User: What is the starting design, and how does it sit on its target, the DUF2218 domain-containing protein from Phenylobacterium sp.?

Target sequence: MRSSSTIVTDHSHLYMAQLCHHFVDGAVAVLRDREGRIAFEAGEVYLRSSPVTLMILAQAPEPEALSVLEQTVEDQLRRLAEREPDLDVEWRRAPQPVDARP

Starting minibinder: GVYERIVTMRLSEADIDALFESLARQARRNGRRARKVLITAKRDEDGVLVTARLKVETEELARRMLREALRAVEEARRRRQ

In silico complex, binder last:
Amino acid sequence: MRSSSTIVTDHSHLYMAQLCHHFVDGAVAVLRDREGRIAFEAGEVYLRSSPVTLMILAQAPEPEALSVLEQTVEDQLRRLAEREPDLDVEWRRAPQPVDARP
Amino acid sequence: GVYERIVTMRLSEADIDALFESLARQARRNGRRARKVLITAKRDEDGVLVTARLKVETEELARRMLREALRAVEEARRRRQ
């Protein structure tokens, strides 16, 4: 299962780097120029920065695990972005197949 | 007790993926004994300069984790040939 959020901010690279540096205890991060990847126990998070956006993709096997990733990353991002309390961190999950049952 | 090991090397982009995945598996296996593992990669004129920073319980654990990860990189290289 996957979920994504695109956050409009001028500080995208800084936030990405800070997120990759923050997580501990079994988490592993790789930080590149404009990309980051964090392996958590519950799943993985992929980050990409541009001058004006931070894109976050979370991936986990189950809905509950995916929610854990979303909340974990969003909570830390909001702490990092104290000067931008209005950041729009909206998660969009992949659509489920429509099952038309009577 | 926390030991920090920093290793710098030059790797391809694909090698970085193999390094990351091996270290991720090992960190899950070791739990809190592998406090923090961070890989940073910077491209320059000579390729990609990669730094792996491990904060782990012991020096022996750091050496073991790095050895296993580098073996994973070598194995991935052979598969791509």

Model: All structures and outcomes here are computed, not measured in an assay. The binder's second strand pairs with the target's strand through backbone hydrogen bonds to Ala29 and Leu31. Its first helix lies alongside, setting Phe20 against target Val28, Ala29, Val30, Arg37 and Ala39, with salt bridges nearby. From here on, residues are the binder's unless marked as the target's. Each candidate is compared with the incumbent, the best design so far.

User: Loop residue Arg32 rests against target Asp25. How does Arg32Lys change predicted affinity?

Model: It probably lowers it, and no reliable pose emerges. Lysine keeps the charge, so arginine's reach or flat tip may matter.

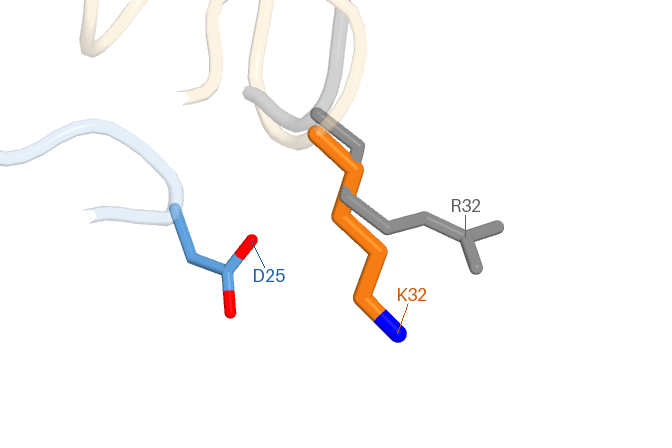
Arg32Lys near target Asp25, with the old side chain gray, the new one orange and target residues blue. Each close-up shows one of several predicted models, with close polar atoms joined by dashes; the text counts only contacts that most of the models share.

User: Glu13 forms a salt bridge with target Arg32. Leu23 grazes target Val28, Arg28 grazes target Gly26, Phe40 and Glu41, and Thr40 grazes target Leu31. Does Glu13Asn, Leu23Phe, Arg28His and Thr40Ser gain or lose predicted affinity?

Model: It loses heavily, and its placement is uncertain. Removing Glu13's charge could contribute, but the substitutions cannot be judged separately.

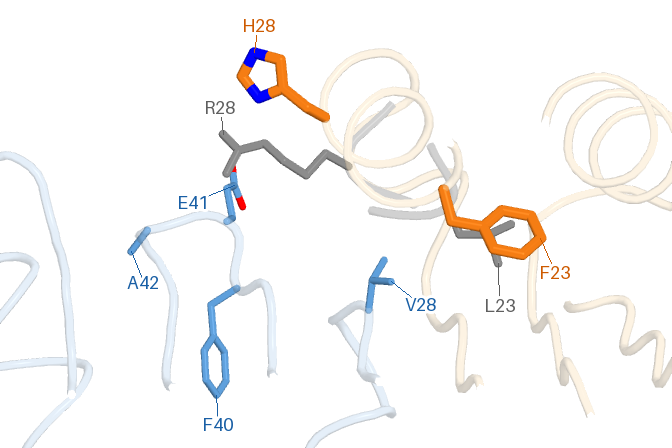
Arg28His and Leu23Phe with target Val28, Phe40 and Glu41.

User: Glu21 pairs with target Arg37, Ala24 touches target Val28, Arg35 bonds to target Asp25's backbone, and Leu38 covers target Cys20, His21 and Ala29. Is Glu21Arg, Ala24Gly, Arg35Asn and Leu38Lys worth pursuing?

Model: No, it is predicted to bind far worse, without a dependable pose. Arginine facing arginine, and lysine on a largely nonpolar patch, are both plausible liabilities.

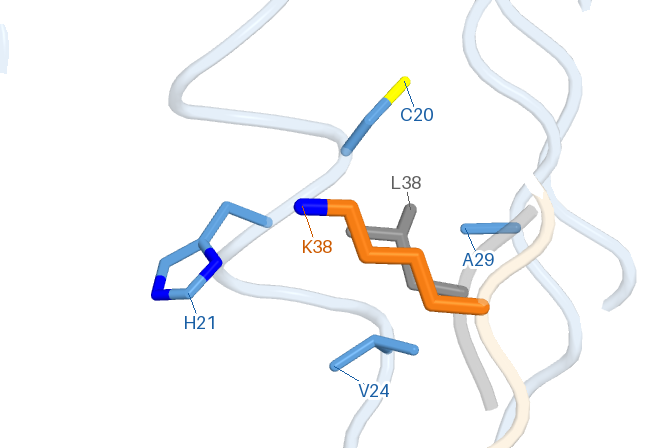
Leu38Lys with target Cys20, His21, Val24 and Ala29.

User: Ala27 touches target Gly26, and Lys36 lies against target His21 and Val24, bonding to His21's backbone. What do Glu21Ala, Ala27Gly, Arg28Phe and Lys36Arg together do to modelled affinity?

Model: They probably lower it sharply, leaving the pose unresolved. Alanine cannot keep the bridge to target Arg37, and glycine may loosen the helix.

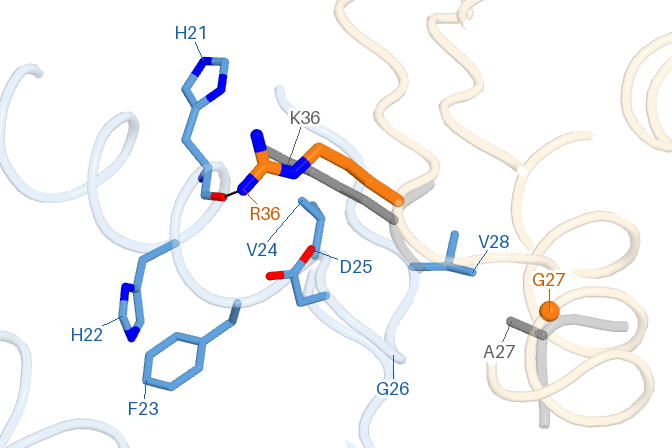
Lys36Arg and Ala27Gly with target His21, Val24, Asp25 and Gly26.

User: Does Ala27Tyr alone, at that contact with target Gly26, gain or lose?

Model: It loses predicted affinity and has no trustworthy placement. A helix lying close to the target's loop may leave little room for a ring.

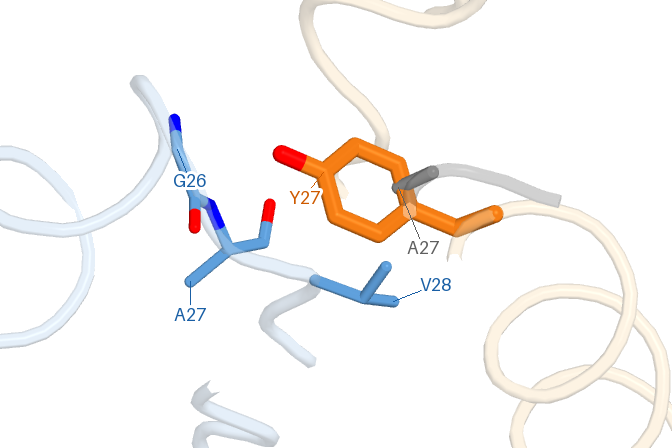
Ala27Tyr with target Gly26, Ala27 and Val28.

User: Asp17 pairs with target Arg32, Phe20 spans the patch around target Val30, and Ala34 and Ala41 make backbone bonds to target Gly26 and Leu31, respectively. Is Asp17Glu, Phe20Leu, Ala34Leu and Ala41Leu promising?

Model: No, expected binding is much weaker, and the pose is unclear. Leucine may cover less than Phe20 does, while the enlarged alanine positions could crowd the backbone pairing.

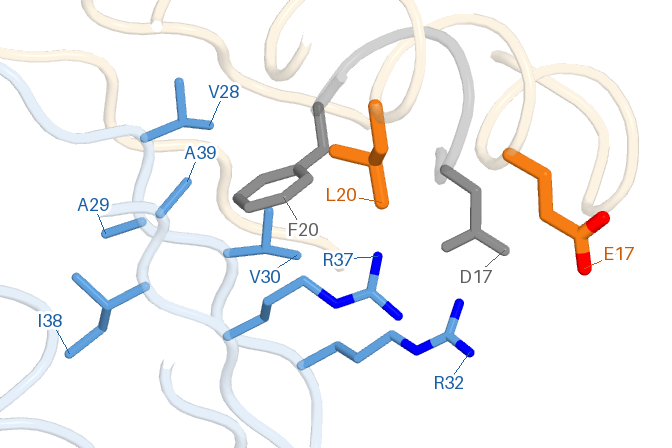
Phe20Leu and Asp17Glu with target Val28, Val30, Arg32 and Arg37.

User: Thr40, on the pairing strand, only brushes target Leu31. How does Thr40Gln affect the prediction?

Model: It probably lowers affinity, with no firm pose. So light a contact hardly explains that, though threonine's branched side chain may help hold the strand's shape.

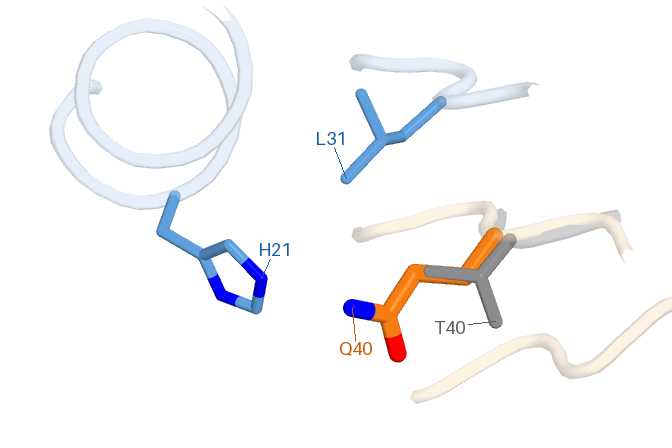
Thr40Gln laid onto the earlier design's pose, with target His21 and Leu31.

User: Glu13Asp and Asp17Trp alter the partners of target Arg32, Phe20Ala alters the aromatic contact, and Arg35Asn sits by target Asp25. Together, a gain or a loss?

Model: A large predicted loss, with the binder's position in doubt. Stripping away both the Phe20 ring and Asp17's charge is a likely cause.

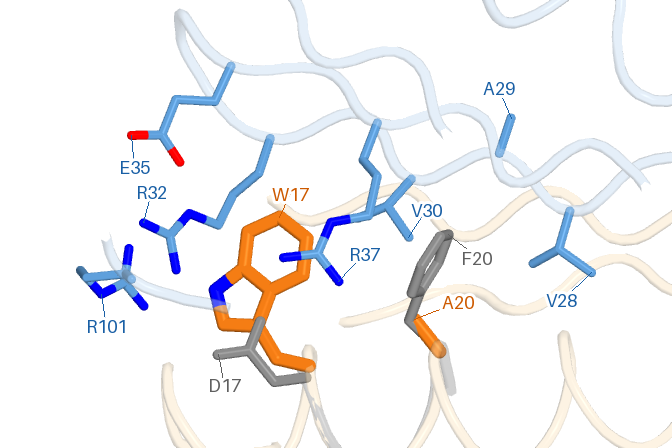
Phe20Ala and Asp17Trp with target Val28, Val30, Arg32 and Arg37.

User: Gly31 lightly touches target Asp25 and Gly26. Is Gly31Lys worth pursuing with Leu23Asp, Ala27Ser and Ala41Leu, at the contacts with target Val28, Gly26 and Leu31?

Model: No, this candidate is predicted to bind far worse and has no credible pose. Aspartate beside the greasy target Val28 is one suspect among several.

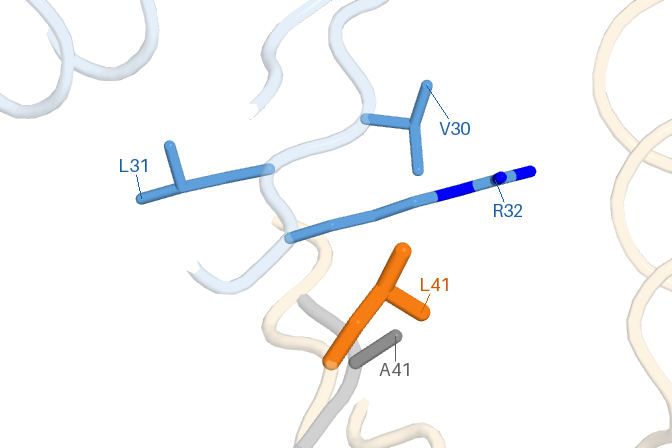
Ala41Leu laid onto the earlier design's pose, with target Val30, Leu31 and Arg32.

User: Gln26 has no lasting target contact, Ala27 and Ala34 meet target Gly26, and Ala41 bonds to target Leu31. How do Gln26Arg, Ala27Phe, Ala34Gly and Ala41Val change predicted affinity?

Model: They probably lower it, and placement is again unreliable. A ring at position 27 echoes the tyrosine result, though the other substitutions may contribute.

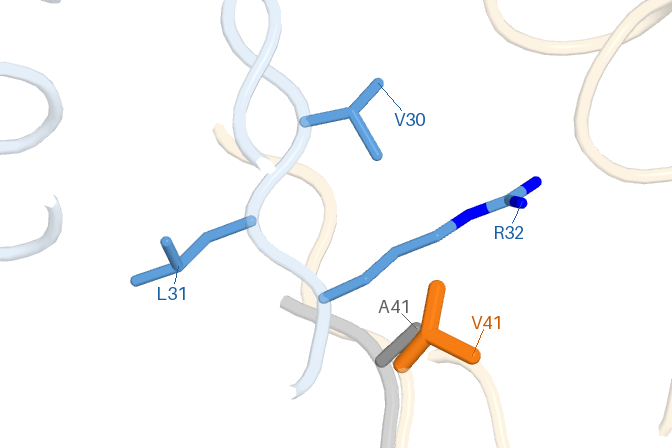
Ala41Val with target Val30, Leu31 and Arg32.

User: Thr8, in the first strand, has no steady target contact. Ile16 skims target Val30 and Arg32, and Leu23 skims target Val28. Ile39 touches target Val30 and makes backbone bonds to target Ala29 and Leu31. Does Thr8Glu, Ile16Val, Leu23Phe and Ile39Leu gain or lose?

Model: It gains greatly in predicted affinity and becomes the incumbent, carrying all these substitutions forward. Phe23 now sits firmly against target Val28, while Ala24's contact there fades. Positions 16 and 39 keep their contacts, and Glu8 stays clear of the target. Better coverage of the valine is a plausible reason, but this candidate cannot isolate it.

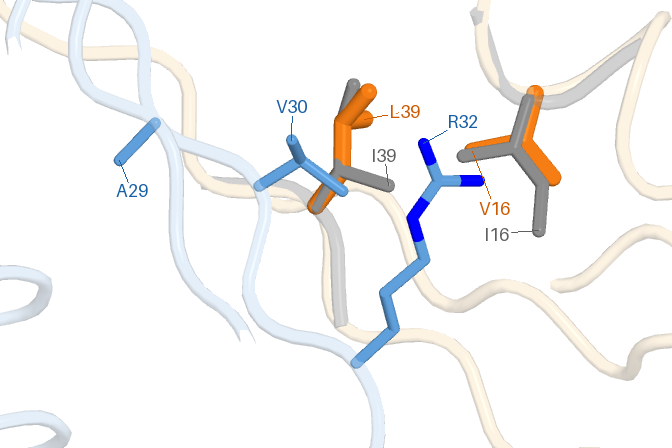
Ile39Leu and Ile16Val with target Ala29, Val30 and Arg32.

User: In this incumbent, Arg35 makes backbone bonds to target Asp25 and Gly26, and Val37 to target Ala27 and Ala29 while touching target Val28. Glu13 and Phe20 keep their partners. Is Glu13Ile, Phe20Asn, Arg35Ile and Val37Thr worth pursuing?

Model: No, modelled binding is far weaker, with no settled pose. The candidate removes a bridging charge and puts polar groups on a nonpolar patch, either of which could hurt.

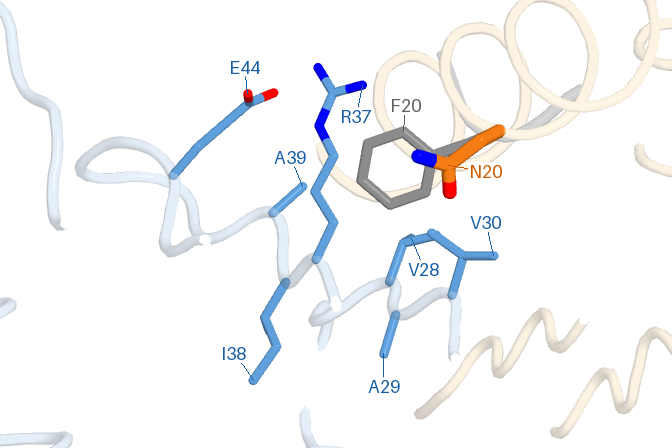
Phe20Asn laid onto the earlier design's pose, with target Val28, Val30, Arg37 and Ala39.

User: What does Glu13Gln alone do, given Glu13's salt bridge with target Arg32?

Model: It probably lowers affinity. Gln13 merely brushes that arginine. Glutamine has nearly glutamate's shape, so the charge appears to be what counts.

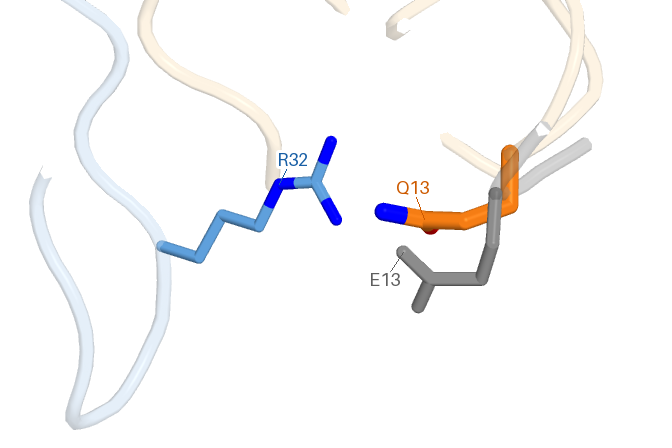
Glu13Gln with target Arg32.

User: Phe20 and Leu39 both touch target Val30, Glu21 pairs with target Arg37, and Ala24 now just skims target Val28 and Ala39. Does Phe20Trp, Glu21Gln, Ala24Gly and Leu39Ile gain or lose?

Model: Predicted affinity falls steeply, and no convincing pose remains. Tryptophan may be too large, but the neutralized glutamate and more flexible helix are alternative explanations.

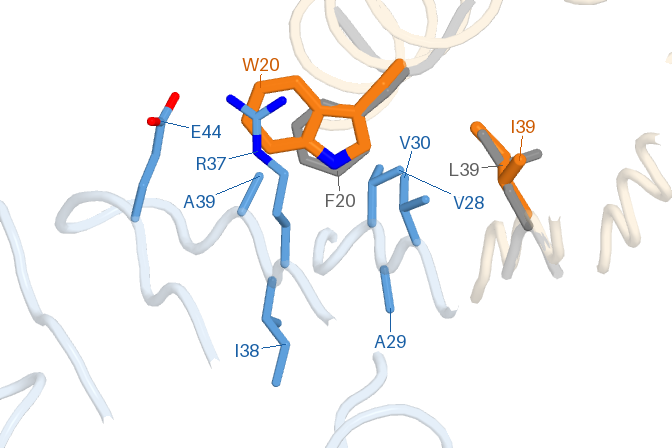
Phe20Trp and Leu39Ile with target Val28, Val30, Arg37 and Ala39.

User: Lys36 lies against target His21 and bonds to its backbone. Is Lys36Arg worth pursuing by itself?

Model: No, it is expected to bind worse. Arg36 turns to target Asp25, forming a salt bridge in place of the His21 contacts, and Leu38 loses its contact with target Cys20. The new bridge apparently does not repay the weakened hold on the target's helix.

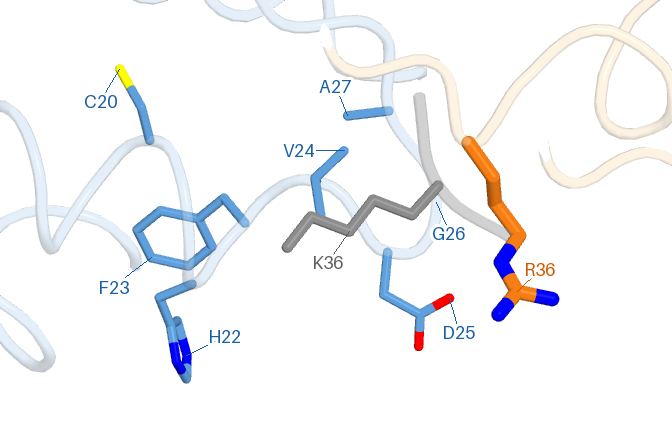
Lys36Arg with target Cys20, Phe23, Val24 and Asp25.

User: Glu13 and Glu21 pair with target Arg32 and Arg37, while Phe20 and Val37 share target Val28. How do Glu13Asp, Phe20His, Glu21Tyr and Val37Ala change predicted affinity?

Model: They probably lower it a great deal, leaving the binding mode uncertain. Histidine is more polar and alanine smaller than what they replace, so nonpolar packing may suffer along with the salt bridges.

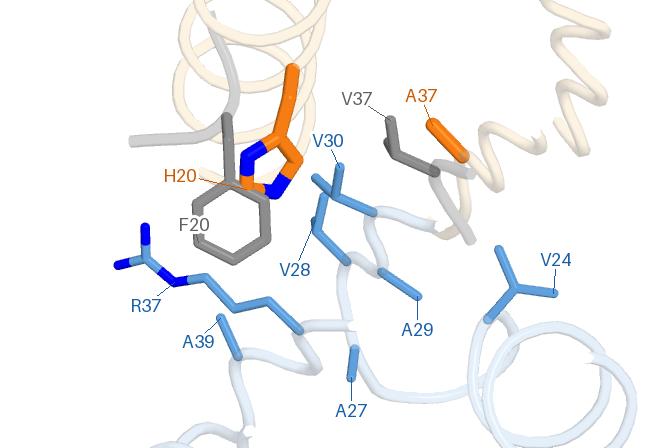
Phe20His and Val37Ala with target Val28, Ala29, Val30 and Arg37.

User: Phe23 presses against target Val28. Does Phe23Leu, restoring the starting residue, gain or lose?

Model: It loses a great deal of predicted affinity. Leu23 hardly reaches the valine, and Val37 loses its backbone bond to target Ala27. This isolates Phe23 as a major contributor in the incumbent, perhaps because its ring also steadies the strand pairing. The earlier candidate combining Leu23Phe with Glu13Asn, Arg28His and Thr40Ser shows that the ring cannot offset every other change.

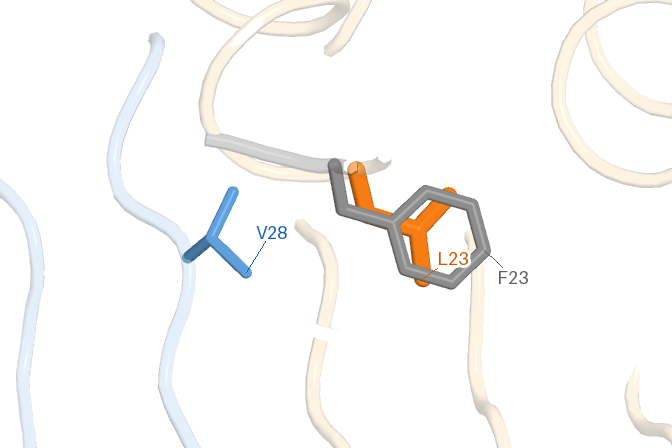
Phe23Leu with target Val28.

User: Phe20 covers target Val28, Ala29, Val30, Arg37 and Ala39. Is Phe20Val alone worth pursuing?

Model: No, it is predicted to bind much worse, and its pose is unreliable. Valine is still nonpolar, so the patch seems to need the ring's breadth as well.

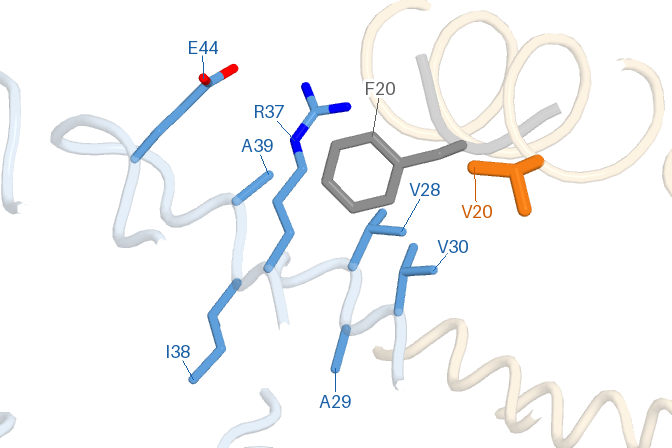
Phe20Val with target Val28, Val30, Arg37 and Ala39.

User: Loop residue Gly31 now only brushes target Gly26. How does Gly31Asp change predicted affinity?

Model: It probably raises it, and this candidate becomes the incumbent. Asp31 makes no lasting target contact, but its neighbor Arg32 gains a salt bridge with target Glu41. The effect is likely indirect, with aspartate biasing the loop toward a shape that presents the arginine.

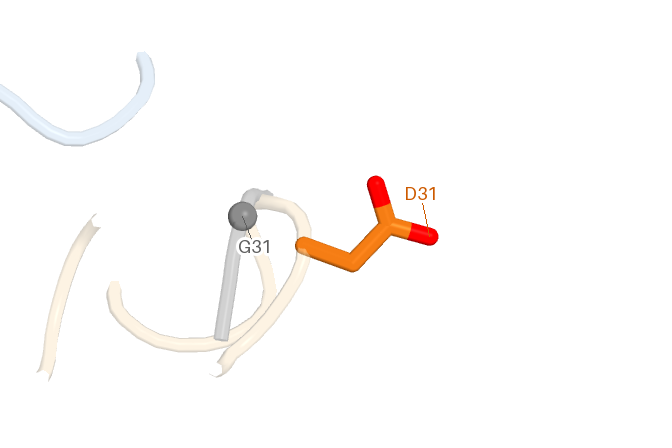
Gly31Asp, with no target residue close enough to be drawn.

User: Which design comes out best overall?

Model: The one carrying Thr8Glu, Ile16Val, Leu23Phe, Gly31Asp and Ile39Leu. It is predicted to bind far better than the start, with a confidently modelled interface.

Final sequence: GVYERIVEMRLSEADVDALFESFARQARRNDRRARKVLLTAKRDEDGVLVTARLKVETEELARRMLREALRAVEEARRRRQ

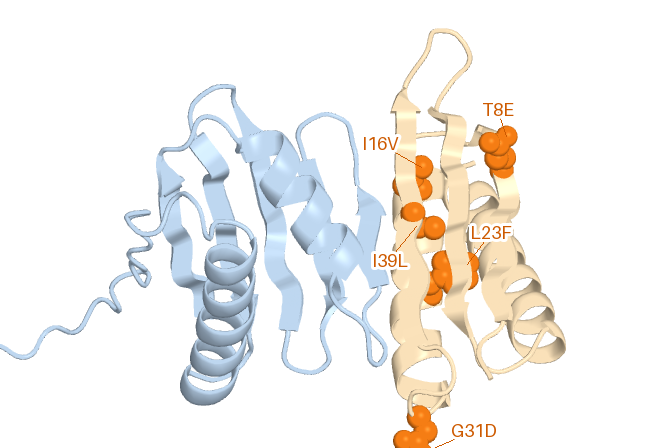
The whole final complex, with the target pale blue, the binder pale orange and side chains that differ from the start as orange spheres.

User: What does this target want from a binder?

Model: The predictions favor a strand, from Arg35 to Ala41, paired with the target's backbone from Asp25 to Leu31. Nonpolar Val37, Leu38 and Leu39 line that strand, and Lys36 reaches the end of the target's helix. Alongside, they favor phenylalanine at both 20 and 23, covering the surface around target Val28 and Val30.

Charges frame this core. Glu13 and Asp17 meet target Arg32, with direct evidence for the charge at 13, while the binder's own Arg32 meets target Glu41 when aspartate precedes it. Glu21's original bridge is not among the final contacts, so its importance is uncertain, as are the separate contributions of Glu8, Val16 and Leu39.

The predictions argue against shrinking either phenylalanine, neutralizing Glu13, placing a large ring at 27 or replacing Thr40 with glutamine. Even swaps that preserve charge, lysine at 32 or arginine at 36, are disfavored.